# A minibinder against an Arenibacter RDD domain-containing protein

The target was an RDD domain-containing protein from Arenibacter: MVLDTSNKNKNIVLLINDLVGKPYSFIQLLKMKGSFSKKMIIADASVYMGLYLNKANTVTLADIELRPLGVLIRIFKGIKTFTWVVPFYQLVLYKKDCNSIHAHGRFLRFKKDHIFEKNKAYFHKLLNQKATYESKYGSLKYSGS

The starting binder had 63 residues: VSEEAVVEDLRANLREMEARLRAVREGRPPRMLRPLRPESEAGLHEHARRHGSENDLVARALA

Binder helix 1 lay across the target's Asp18, Leu19 and Leu69, reaching Tyr89, Tyr133 and Tyr137. The following loop ran past target Leu140, Lys141 and His104. Helix 2 met target Tyr48, Leu51 and Arg106, and helix 3 lay against the target's N-terminal strand.

All structures and binding outcomes here were predicted by modelling the two proteins together, not measured. Each round changed the parent sequence, meaning the best binder up to that point.

## The Leu19 and Tyr48 patches

The first round changed leucine 21 to alanine in helix 1, where the leucine had rested against target Asp18, Leu19 and Leu69. Predicted binding improved, and the change was kept. Alanine only grazed those residues, and binder Pro35 drew away from target His104, so the contacts did not explain the gain.

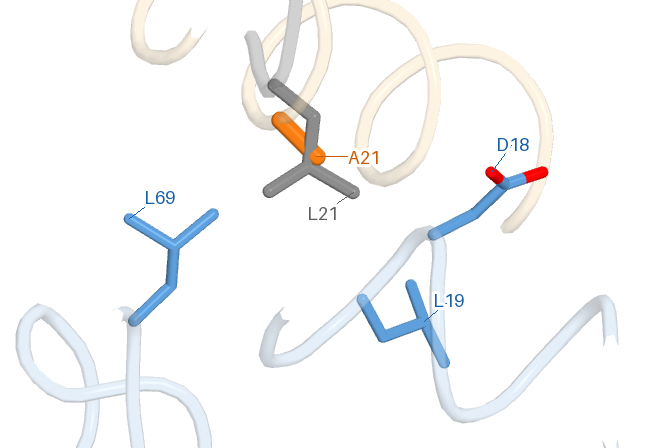
Leucine 21 to alanine beside target Asp18, Leu19 and Leu69, with the old side chain gray, the new one orange and target residues blue. Here and below, any dashes link polar atoms that lie close in one sampled model; the text follows the consensus of the predictions, so the two can differ.

In helix 2, alanine 48 to phenylalanine enlarged a residue that just brushed target Tyr48, Leu51 and Tyr52. By the model, this variant was far less likely to bind, and it was dropped. It could not be placed reliably on the target; perhaps the ring needed more room than this patch allowed.

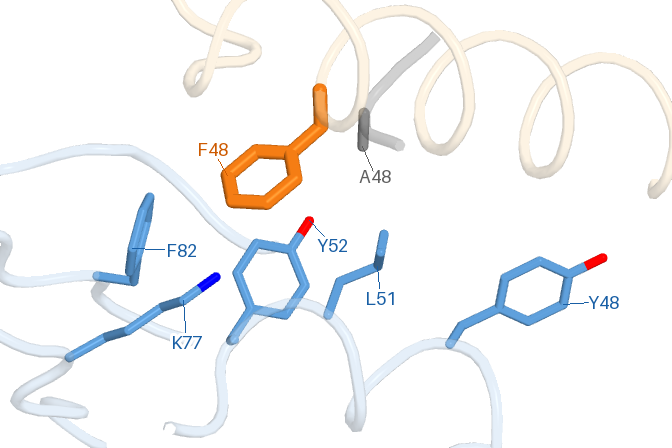
Alanine 48 to phenylalanine near target Tyr48, Leu51 and Tyr52.

Back in helix 1, glutamate 18 to leucine replaced an acid lying close to target Asp18. Predicted binding was greatly improved, and this became the parent sequence. The leucine settled against target Leu15, Asp18 and Leu19. It probably helped both by removing repulsion between negative charges and by covering a hydrophobic surface.

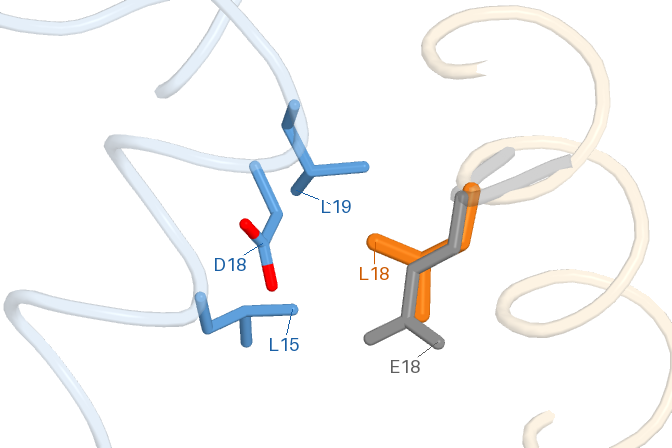
Glutamate 18 to leucine with target Leu15, Asp18 and Leu19.

## Helix 1 along the target's tyrosines

Next came arginine 20 to histidine, at a position leaning on target Tyr89. Predicted binding was essentially unchanged, so arginine stayed. Histidine held the same contact and hydrogen-bonded to target Tyr133, while binder Leu18 lost touch with target Leu15, possibly an even trade.

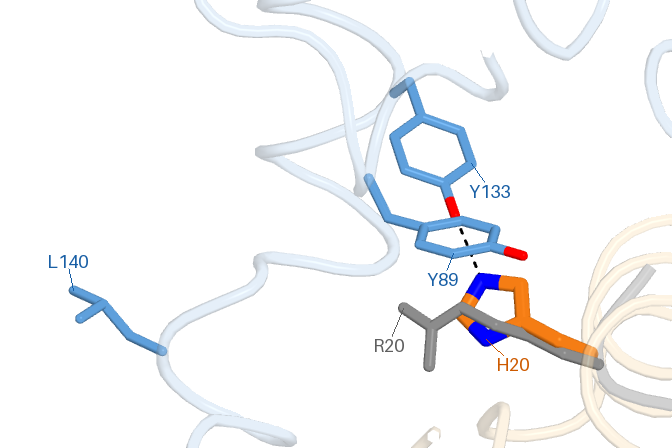
Arginine 20 to histidine with target Tyr89, Tyr133 and Leu140.

Valine 24 to phenylalanine altered a residue that touched target Leu69, Tyr133 and Tyr137 and hydrogen-bonded to the last through its own backbone. The variant scored about level and was set aside. The ring touched all three and reached target Lys136, but the extra coverage apparently added little.

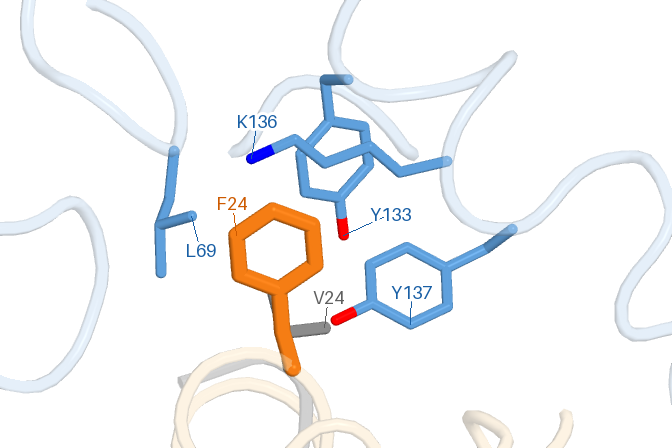
Valine 24 to phenylalanine among target Leu69, Tyr133, Lys136 and Tyr137.

Arginine 20 to valine revisited the contact with target Tyr89. By the model, binding was about as likely as before, and the parent sequence stood. Valine also lay against the tyrosine, suggesting that this contact needed neither length nor positive charge.

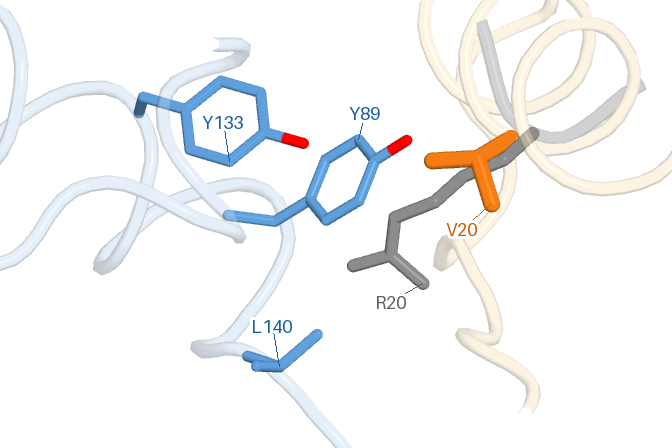
Arginine 20 to valine with target Tyr89, Tyr133 and Leu140.

## Around Tyr89 and the target's N-terminal strand

One round paired alanine 12 to arginine in helix 1 with leucine 33 to proline in the loop. The alanine had no lasting target contact, while the leucine touched target Tyr89 and Tyr142. The pair was superior by the score, and both were carried forward.

Binder Arg12 found no steady partner, and Pro33 retained only target Tyr89. Nearby, binder Met17 gained target Pro87, binder Met32 reached target Tyr89, and binder Arg20 hydrogen-bonded to target Tyr133, although binder Val24 and Pro35 lost contacts. Proline may have stiffened the loop in a useful shape, but neither change was tested alone.

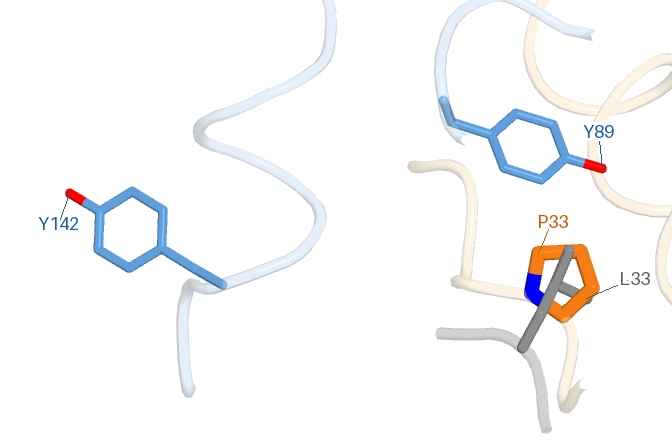
Leucine 33 to proline beside target Tyr89 and Tyr142.

Alanine 21 to glutamine came together with asparagine 55 to proline in helix 3. The alanine skimmed target Asp18 and Leu19; the asparagine touched target Leu3 and Asp4 and hydrogen-bonded to the latter's backbone. Predicted binding was sharply reduced, and neither was kept.

Glutamine bonded to the backbone of target Leu19 and touched Tyr89. Proline met target Asp4, Tyr52 and Phe82 but could not donate the old hydrogen bond. That loss, or strain in helix 3, was a plausible cause, though the glutamine may also have contributed.

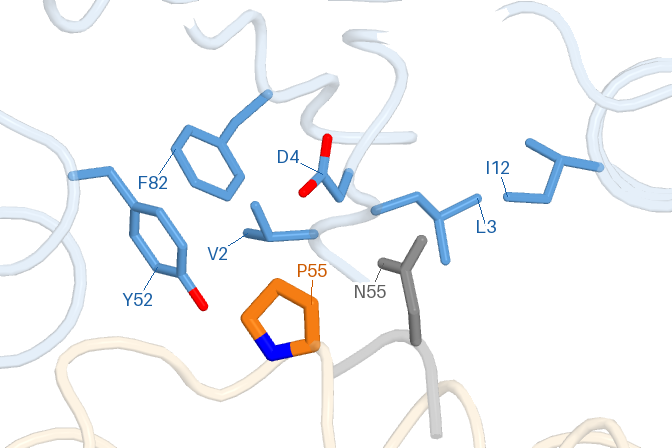
Asparagine 55 to proline near target Leu3, Asp4, Tyr52 and Phe82.

Glutamate 54 to aspartate shortened a helix 3 residue that touched target Met1, hydrogen-bonded to Tyr48 and the Val2 backbone, and formed a salt bridge with Arg106. Predicted binding hardly moved, and glutamate remained. Aspartate gave up all of these and merely grazed target Tyr52; the contacts did not explain why this was tolerated.

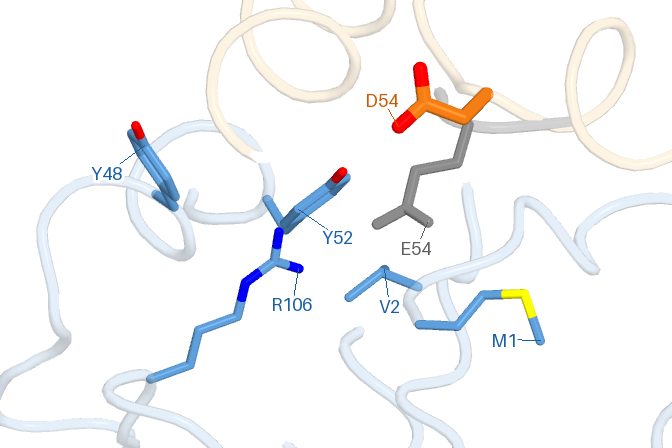
Glutamate 54 to aspartate with target Met1, Val2, Tyr48, Tyr52 and Arg106.

In helix 1, valine 24 to isoleucine added a carbon to a side chain then resting on target Leu69 and Tyr137. The two were comparable by the score, so valine stayed. Isoleucine also reached target Tyr133, but as with phenylalanine, more hydrophobic bulk seemed unnecessary.

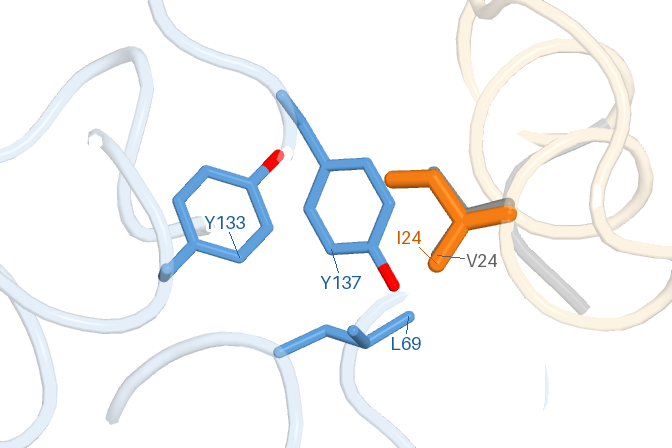
Valine 24 to isoleucine among target Leu69, Tyr133 and Tyr137.

Proline 35 to glutamine replaced a loop residue in glancing contact with target His104. This left predicted binding about the same and was not adopted. Glutamine lay more fully against the histidine, perhaps at the cost of loop rigidity.

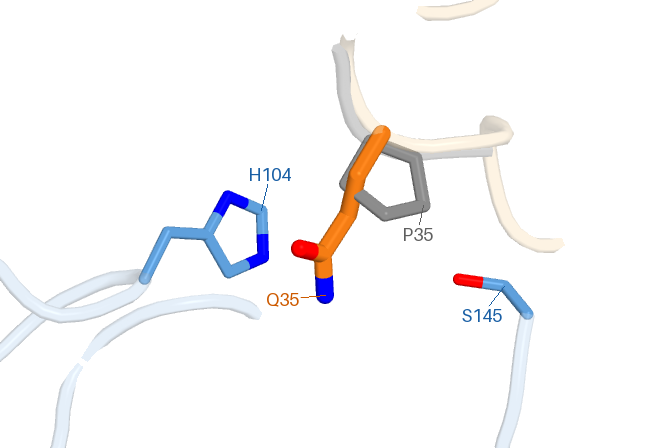
Proline 35 to glutamine near target His104 and Ser145.

The next round combined proline 33 to phenylalanine, beside target Tyr89, with valine 58 to leucine, where helix 3 covered target Met1 and Leu3. The model judged this variant less likely to bind, and it was discarded.

Phenylalanine added target Gln90 and His104, and leucine added target Leu15. However, binder Arg20 lost its hydrogen bond to target Tyr133, and binder Met32 left target Tyr89. Either larger side chain could have disturbed the fit.

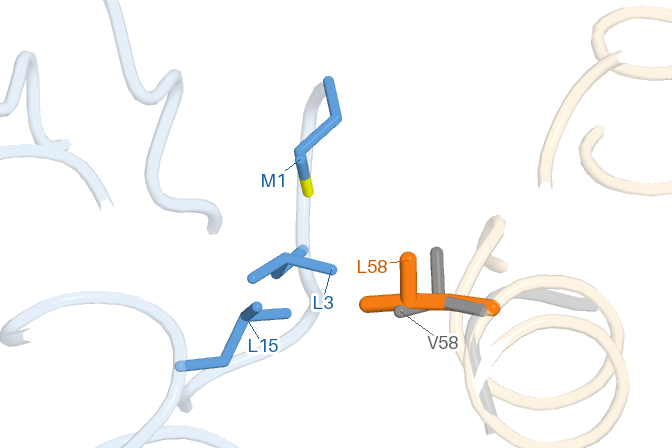
Valine 58 to leucine with target Met1, Leu3 and Leu15.

Glutamate 41 to glutamine, in helix 2, was paired with asparagine 55 to serine. The glutamate formed a salt bridge with target Arg106, and the asparagine held target Leu3 and Asp4. The result was inferior by the score, leaving the parent sequence in place.

Glutamine touched target Tyr48 but made no salt bridge, while serine kept the bond to the target's Asp4 backbone without the surrounding packing. The lost charge pair, the lost packing or both may have been responsible.

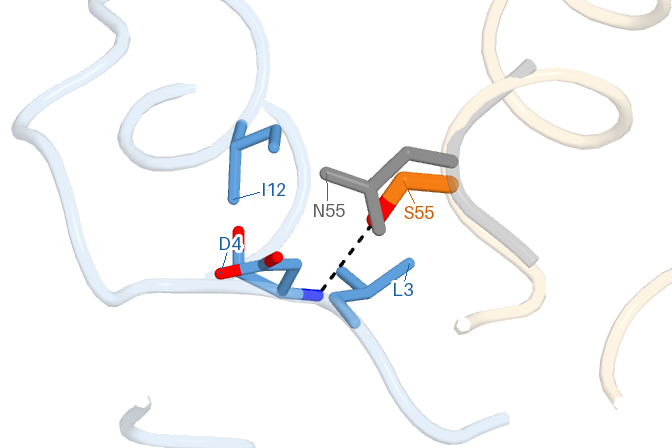
Asparagine 55 to serine near target Leu3, Asp4 and Ile12.

## The Leu140 edge and the Leu19 patch

Proline 29 to threonine changed a loop residue that scarcely reached target Leu140. Predicted binding held steady, and proline was retained. Threonine made no persistent contact, consistent with a peripheral position.

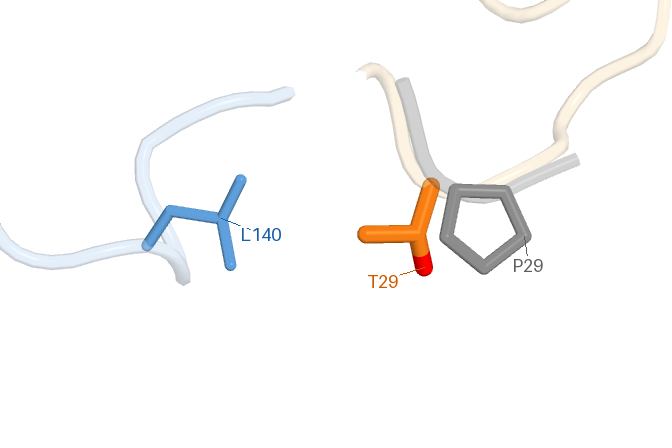
Proline 29 to threonine near target Leu140.

Methionine 17 to lysine put a charge where helix 1 pressed on target Leu19 and Pro87. The variant was about as likely to bind, by the model, and was not taken forward. Lysine only brushed target Leu19, Tyr89 and Gln90, suggesting that the methionine's packing was dispensable.

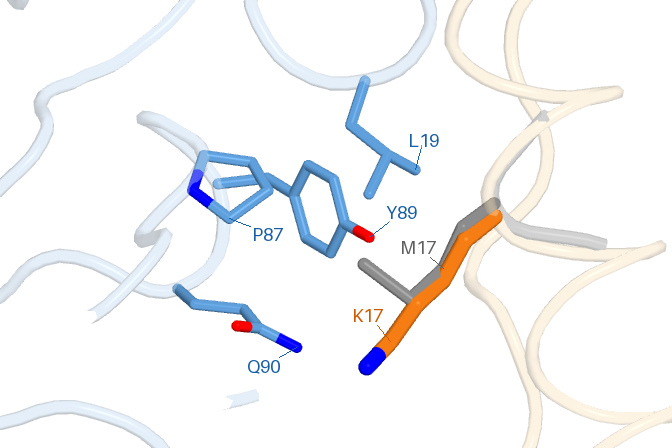
Methionine 17 to lysine with target Leu19, Pro87, Tyr89 and Gln90.

Alanine 21 to phenylalanine placed a ring where a methyl group lightly met target Asp18 and Leu19. Predicted binding was effectively unchanged, and alanine stayed. The ring covered both and target Leu69, while binder Met17, Leu18 and Arg25 each lost a contact. These effects may have cancelled, and size alone could not explain why leucine had fared worse here.

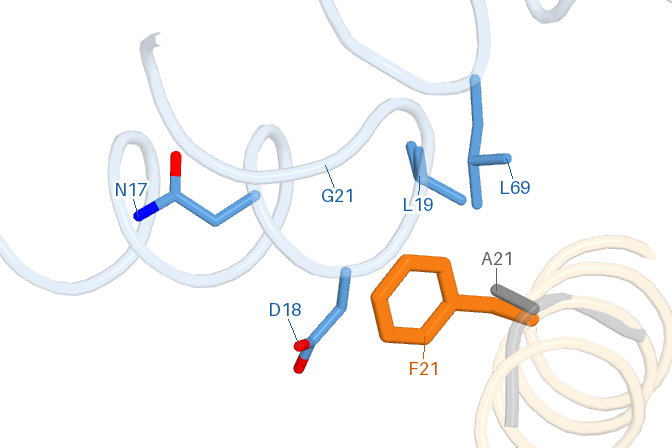
Alanine 21 to phenylalanine beside target Asp18, Leu19 and Leu69.

## The whole interface

The best design combined leucine 21 to alanine, glutamate 18 to leucine, alanine 12 to arginine and leucine 33 to proline. By the model, it was far more likely to bind than the start, and its interface was predicted with confidence.

Its sequence was: VSEEAVVEDLRRNLREMLARARAVREGRPPRMPRPLRPESEAGLHEHARRHGSENDLVARALA

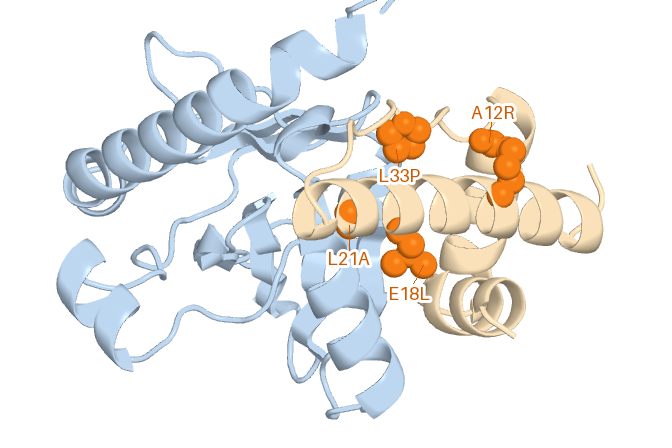
The final complex, with the target pale blue, the binder pale orange and side chains that differ from the start as orange spheres.

The predictions most clearly favored a hydrophobic side chain over an acid at binder position 18, facing target Leu15, Asp18 and Leu19. They preferred alanine to leucine at binder position 21, though phenylalanine did about as well as alanine, and favored binder Arg12 and Pro33 as a pair. Binder position 24 accepted each hydrophobic residue tried, and positions 17, 20, 29, 35 and 54 tolerated their substitutions.

In helices 2 and 3, the predictions favored keeping binder Ala48 small beside target Tyr48. On the less certain evidence of paired changes, they also favored an acid at binder position 41 opposite target Arg106, with binder Asn55 and Val58 against the target's N-terminal strand. They argued against a bulky ring at binder position 48 and, more tentatively, against proline at 55 or enlarging 33 and 58 together.